User: The target is a nuclear transport factor 2 family protein: MKNNNLVVFLYFLCTVGCTFCNAQDPDDKSLIETIITECYLEPLYLNGNLDKIKEGFHKEFTMYVLYKGEFYATSRAKWIENIKATRSRNLPQKNYSWQFKIIDHEGQTAVVKLCINEEGNLKYIDYLTLYKFQDGWKVITKQFSMF

The starting binder is a nanobody: EVQLLESGGGLVQAGDSLRLSCAASGRTEYIAEMGWFRQAPGKEREFVAAILLRSGRTYYADSVKGRFTISRDNAKNTVYLQMNSLKPEDTAIYYCAAEDVMLRAYGLSEDKFQYWGQGTQVTVSS

Modelled complex:
Amino acid sequence: MKNNNLVVFLYFLCTVGCTFCNAQDPDDKSLIETIITECYLEPLYLNGNLDKIKEGFHKEFTMYVLYKGEFYATSRAKWIENIKATRSRNLPQKNYSWQFKIIDHEGQTAVVKLCINEEGNLKYIDYLTLYKFQDGWKVITKQFSMF
Amino acid sequence: EVQLLESGGGLVQAGDSLRLSCAASGRTEYIAEMGWFRQAPGKEREFVAAILLRSGRTYYADSVKGRFTISRDNAKNTVYLQMNSLKPEDTAIYYCAAEDVMLRAYGLSEDKFQYWGQGTQVTVSS
């Protein structure tokens, strides 16, 4: 009986420890998905409110682009400027959809892989990195492939 | 926005040379590639030459290789098309075009190049 009690007690401690290690009140996976949906995907691809980007992206956010072997980096501020410039061109709205392929988090760090489809065809694969700050999760980097 | 201003077109004789210029202004920081296209009367617009602004790597249509040279002056945000050994078949309106990698990253343009100049006429007489 003592060995069974020790095993049960260790199971509770391990479960509580693992739950406390991975447990968030509320669920961090759901919080990360919400931030990316409301502050990235909807503003950009559903012609939403660009002010939301500042709520979900850190002020030190950097987007990286590899174009024909040439490497580019842009700040959050310049990225928002470029989105506004794109909208001023009044291009026809396209139909976008997306899937979260990976939401992987540990402690205050996360990585997200997204597939973004344009008119039913794969257009982008995004890799986003995040930290959890005192006021919530923020995106700090974006890399992507375009198809 | 980015504006492209072509210059240097004109009327020349077969065998002559001509140099086109395209100056970019506005938000040019993320213009990665600039190039030239041409459209002859009754034909579709066709690629001529392009240059990557950071590396200087160049691309040419087969019809102009060895005769045309594209170059850049990044301090002036300008690209040049040196056209040597001109033929009557080179007669066209020549358009400057530019690719902004940040606009491309948003997927909001189906065209490879998002910015276009108004064009400059090149006429090569026999």

Where do they meet?

Reply: CDR1 and CDR2 lie along the target's strands around Y67 to T74, with CDR1 also reaching helical K78 and N82. CDR3 extends across target W79, T86, Y124 and F144. Numbering is sequential along each chain, not an antibody scheme. All structures and effects here are computed, not measured experimentally.

User: What does L52Y do in CDR2?

Reply: The modelled interface deteriorates. Leucine rests against target K68 and E70, whereas tyrosine keeps only K68, and binder E33 loses its hydrogen bond to target Y67. The ring may be too bulky here.

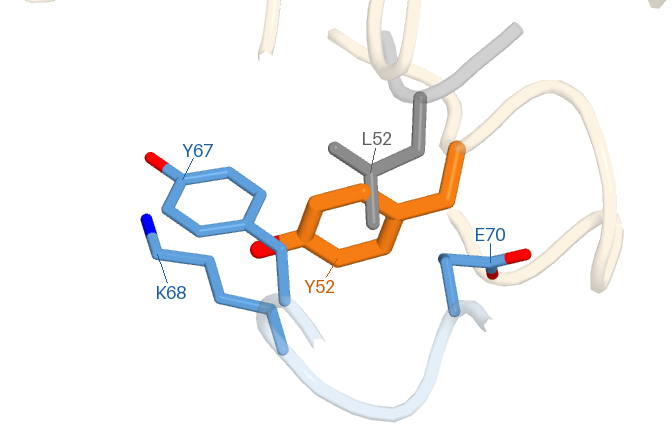
L52Y beside target Y67, K68 and E70, with the old side chain gray, the new orange and target residues blue. Each close-up shows one of several predicted models, with close polar atoms joined by dashes; the text follows the consensus of the predictions, so the two can differ.

User: And V101P in CDR3?

Reply: The predicted effect is positive, so this variant becomes the working design. Valine touches target Y67 and Y72, proline just Y67. Contacts don't explain the gain, though proline may stiffen the loop in a useful shape.

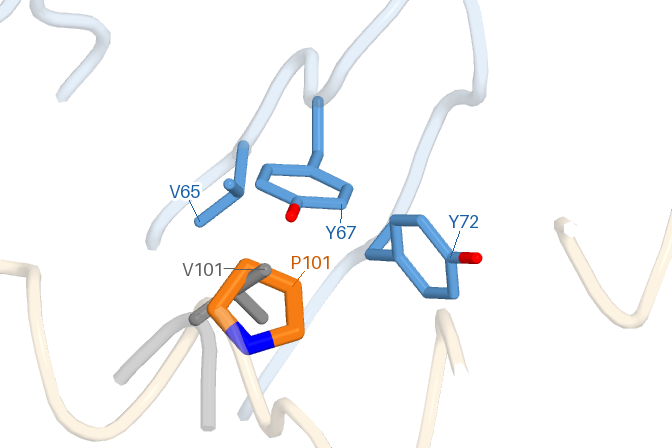
V101P with target V65, Y67 and Y72.

User: What about R54H in CDR2 with Y106M and Y115W in CDR3?

Reply: The combination is computed to be unfavorable. Histidine loses arginine's hydrogen bond to the target's F71 backbone and its contact with Y72. Methionine keeps target W79 but trades L44 for N82 and I83, while tryptophan finds no stable partner. The lost bond may matter, but no substitution is isolated.

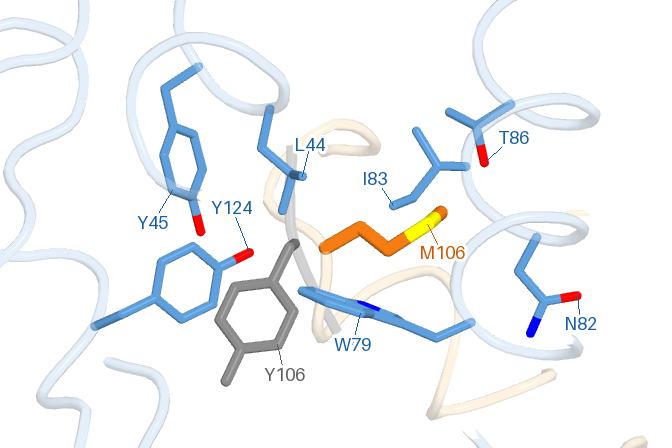
Y106M among target L44, W79, N82 and I83.

User: How do L108Y, E110F and Y115W fare in CDR3?

Reply: The predicted effect is neutral, and they aren't kept. The rings at 108 and 110 give up contacts with target T86 and L91, while W115 settles against target R89, perhaps compensating.

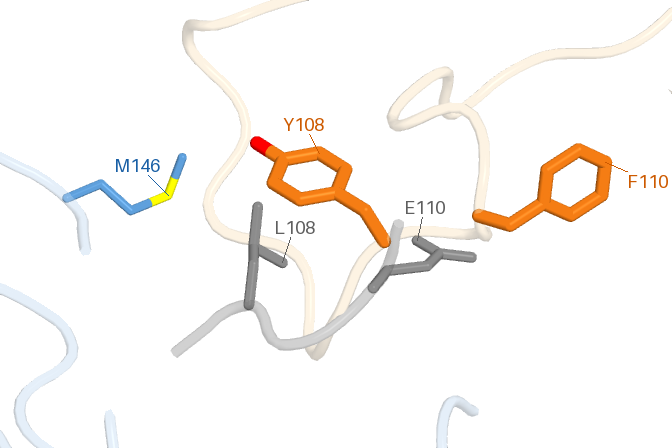
L108Y and E110F with target M146, the old binder overlaid on the new pose.

User: What happens with Y30F in CDR1?

Reply: The modelled interface holds about level, so Y30 stays. Removing the hydroxyl costs a hydrogen bond to the target's A73 backbone, and the ring keeps T74 but leaves K78. That bond appears dispensable.

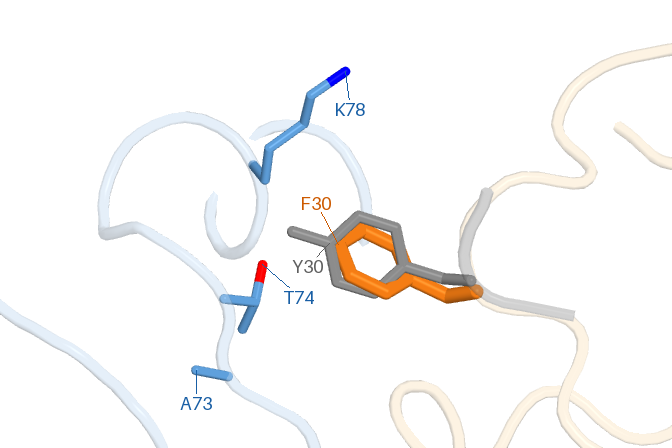
Y30F near target A73, T74 and K78.

User: And A32W, R57K and E99F, one in each CDR?

Reply: Their predicted effect is negative. Tryptophan adds target V65 to alanine's contacts with Y67 and Y72, and phenylalanine meets Y67 as glutamate does. However, lysine loses arginine's hydrogen bond to the target's K68 backbone. That loss, or crowding by the new rings, could be responsible.

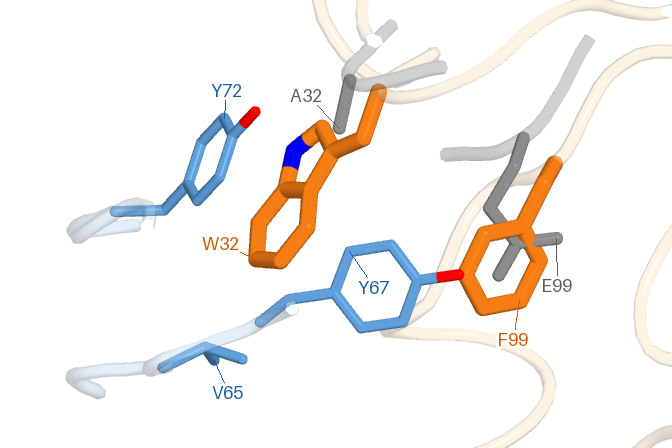
A32W and E99F with target V65, Y67 and Y72.

User: What does M102F do in CDR3?

Reply: It is computed to be neutral and isn't adopted. Methionine lies against target V65, Y72 and T74, and phenylalanine also reaches M63 and A73. This largely hydrophobic patch accepts the ring, but binder A105 loses target M63, possibly offsetting the gain.

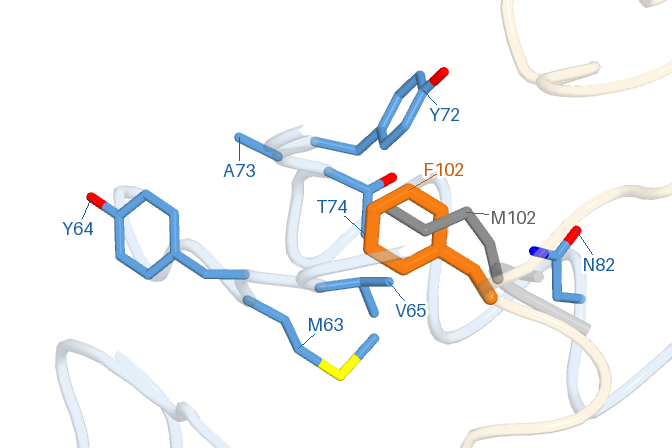
M102F against target M63, V65, Y72, A73 and T74.

User: What about S55Y in CDR2 with P101I and M102R?

Reply: The modelled interface deteriorates sharply. Tyrosine loses serine's side-chain hydrogen bond to target E70. Isoleucine touches more of the strand surface but lacks proline's rigidity, and arginine leaves target V65, Y72 and T74 to bond with N82. Vacating that patch is one plausible cost.

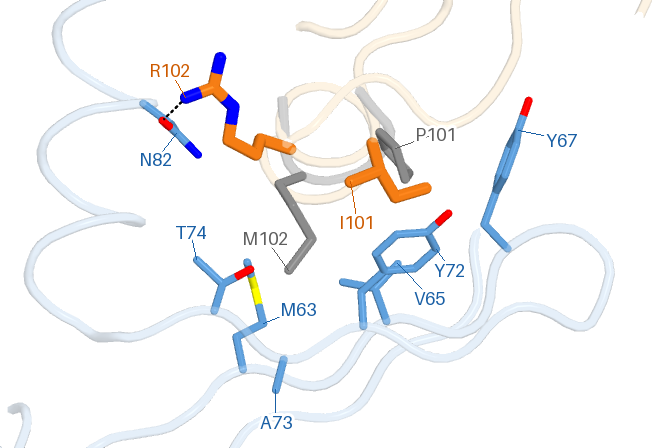
M102R and P101I with target V65, Y67, Y72, T74 and N82.

User: How does Y30D compare?

Reply: The prediction is essentially unchanged, and tyrosine remains. Aspartate replaces the ring's packing and its bond to target A73 with a salt bridge to K78. This position seems to tolerate quite different chemistry.

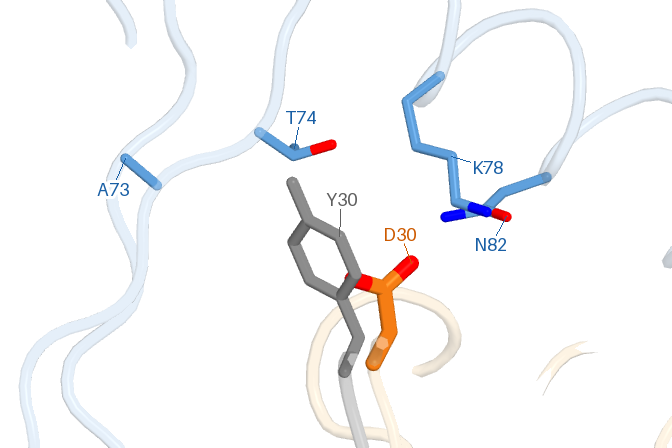
Y30D beside target A73, T74 and K78.

User: And R27Q, also in CDR1?

Reply: Its computed effect is neutral, so R27 stays. Arginine forms a salt bridge with target E81 but sits near positively charged K78. Glutamine hydrogen-bonds to E81 instead, so losing both attraction and repulsion may balance out.

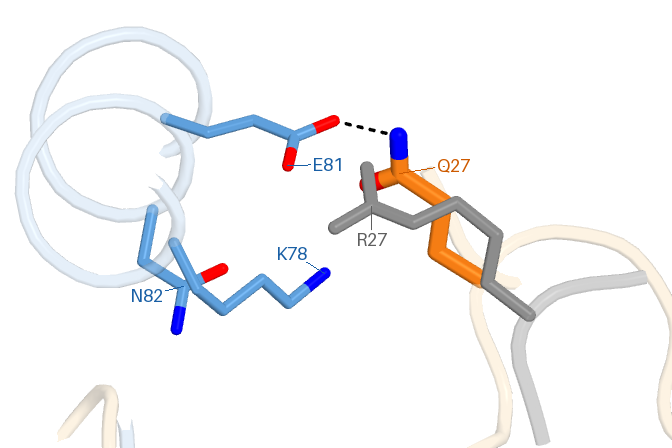
R27Q with target K78, E81 and N82.

User: What do M102F, L103M and Y106S do together?

Reply: The modelled interface improves, and all three enter the working design. F102 spreads over the target's strands, and M103 touches target N82 as leucine does. Serine gives up tyrosine's contact with target W79 but hydrogen-bonds to K142 and, through its backbone, Y124. Since M102F alone is neutral, the gain probably involves the other substitutions.

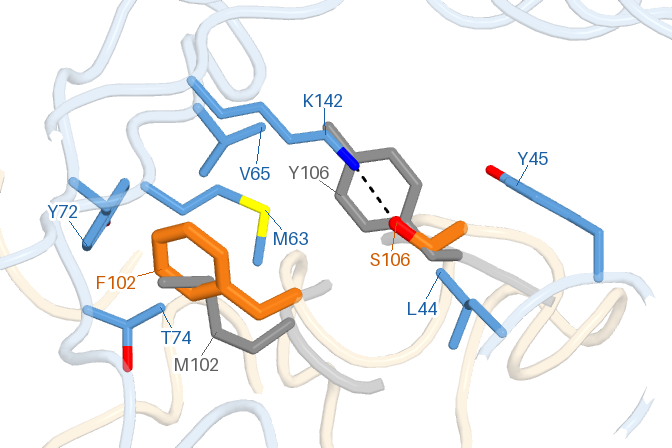
Y106S and M102F among target L44, M63, V65, Y72 and K142.

User: What about R54Q by itself?

Reply: This substitution is computed to be unfavorable. Glutamine keeps target Y72 and adds E70, but loses the hydrogen bond to F71's backbone. Histidine loses it too, suggesting that arginine's long reach matters.

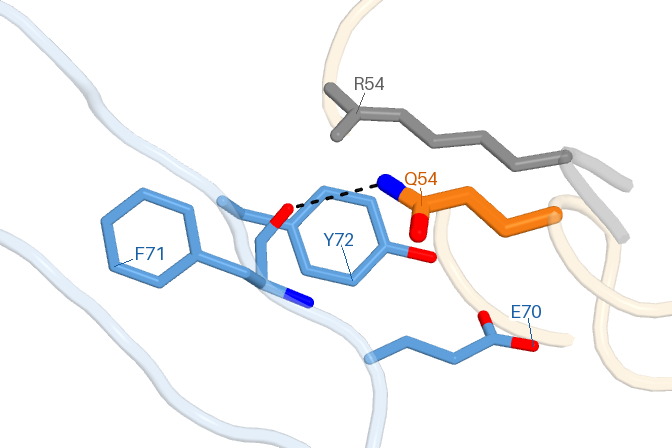
R54Q beside target E70, F71 and Y72.

User: And S55E, M103I and A105V?

Reply: The predicted effect is strongly negative. Glutamate replaces serine's side-chain bond to target E70 with a like charge. Isoleucine only grazes target N82, and valine leaves alanine's place against M63 and F144 for T86. Binder R104 and S106 also lose backbone bonds to target Y124. Repulsion and a displaced CDR3 may both contribute.

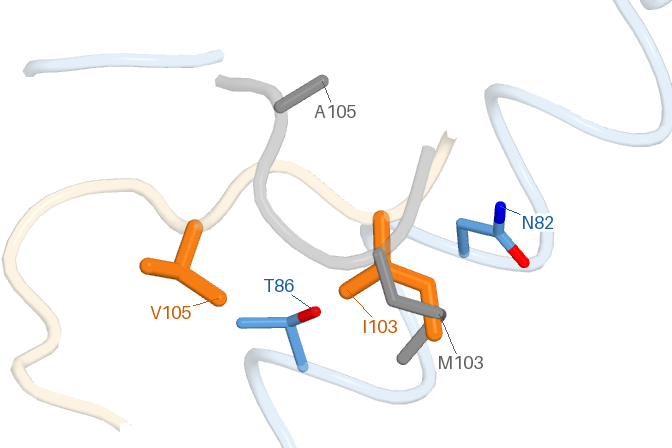
A105V and M103I with target N82 and T86, the old binder overlaid on the new pose.

User: What happens with L108W?

Reply: It is computed to be favorable and joins the working design. Leucine contacts target N82, I83 and T86, whereas tryptophan covers T86, R89 and L91. Its broad ring may suit the helix end, although tyrosine finds no hold in the earlier combination. The loop also rearranges: binder A105 gains a backbone bond to target W79, while binder S106 loses its bonds to target Y124 and K142.

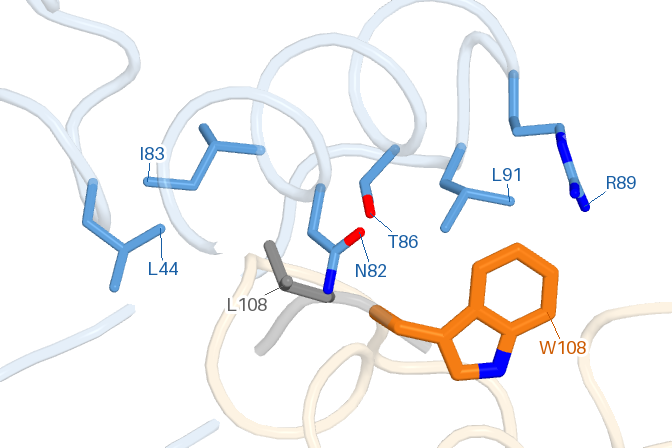
L108W with target N82, I83, T86, R89 and L91.

User: How about E33S in CDR1 with A105S and W108N?

Reply: Here the modelled interface deteriorates. S33 loses the salt bridge to target K68, and S105 trades contact with target M63 for a bond to K142. Asparagine exchanges tryptophan's packing for bonds to the target backbone at L91, P92 and K94. The added hydrogen bonds apparently don't repay the losses.

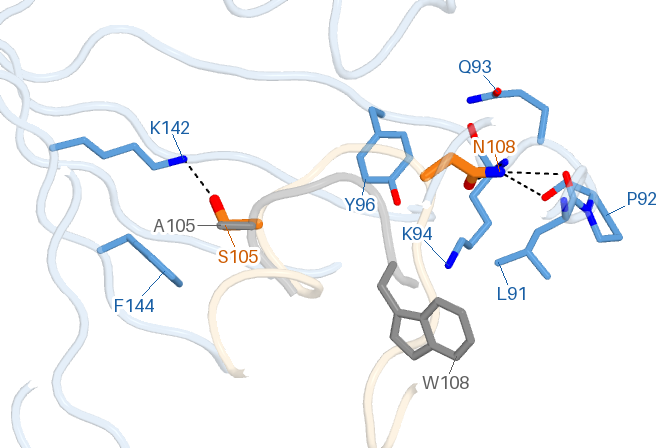
A105S and W108N among target L91, P92, K94, K142 and F144.

User: And E33P with L52M and Y59F in CDR2?

Reply: This variant is computed to be highly unfavorable. Proline removes both the hydrogen bond to target Y67 and the salt bridge to K68. Methionine preserves leucine's contacts, and phenylalanine loses only a glancing touch on target K68. E33P is therefore the likeliest cause, though it isn't tested alone.

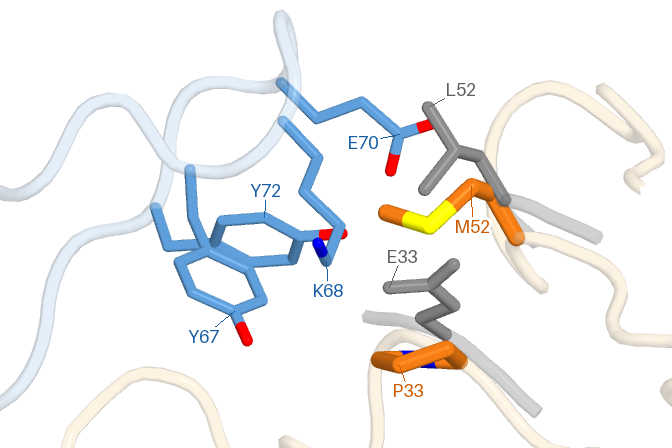
L52M and E33P near target Y67, K68, E70 and Y72.

User: Which design is best overall?

Reply: The one carrying V101P, M102F, L103M, Y106S and L108W: EVQLLESGGGLVQAGDSLRLSCAASGRTEYIAEMGWFRQAPGKEREFVAAILLRSGRTYYADSVKGRFTISRDNAKNTVYLQMNSLKPEDTAIYYCAAEDPFMRASGWSEDKFQYWGQGTQVTVSS

Its interface is confidently predicted and improves greatly on the starting model.

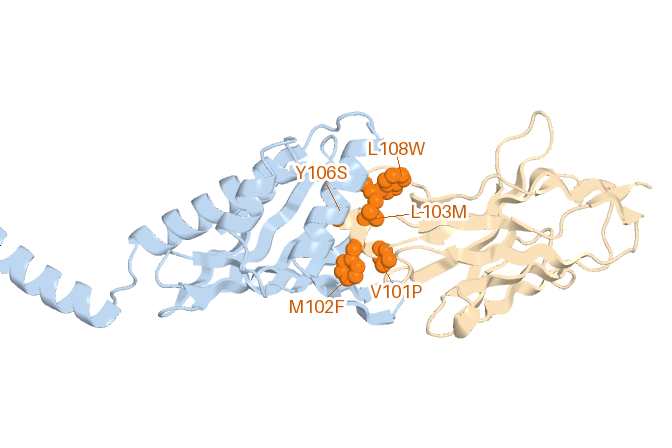
The final complex, with the target pale blue, the binder pale orange and side chains that differ from the start as orange spheres.

User: What does this target want from a binder?

Reply: The predictions favor hydrophobic CDR3 packing: proline at 101 and phenylalanine at 102 on the target's strands, and tryptophan at 108 at the helix end. Methionine at 103 and a small serine at 106 are supported only in combination with F102, and alanine seems to suit 105.

They also favor keeping the polar pairings of binder E33 with target Y67 and K68, binder R54 with the target's F71 backbone, and binder S55 with target E70. Binder positions 27 and 30 are more permissive. Avoid tyrosine at 52 and glutamine at 54. On the less certain evidence of combined substitutions, also avoid removing E33, enlarging 32 or 105, and placing a negative charge at 55 or a positive one at 102.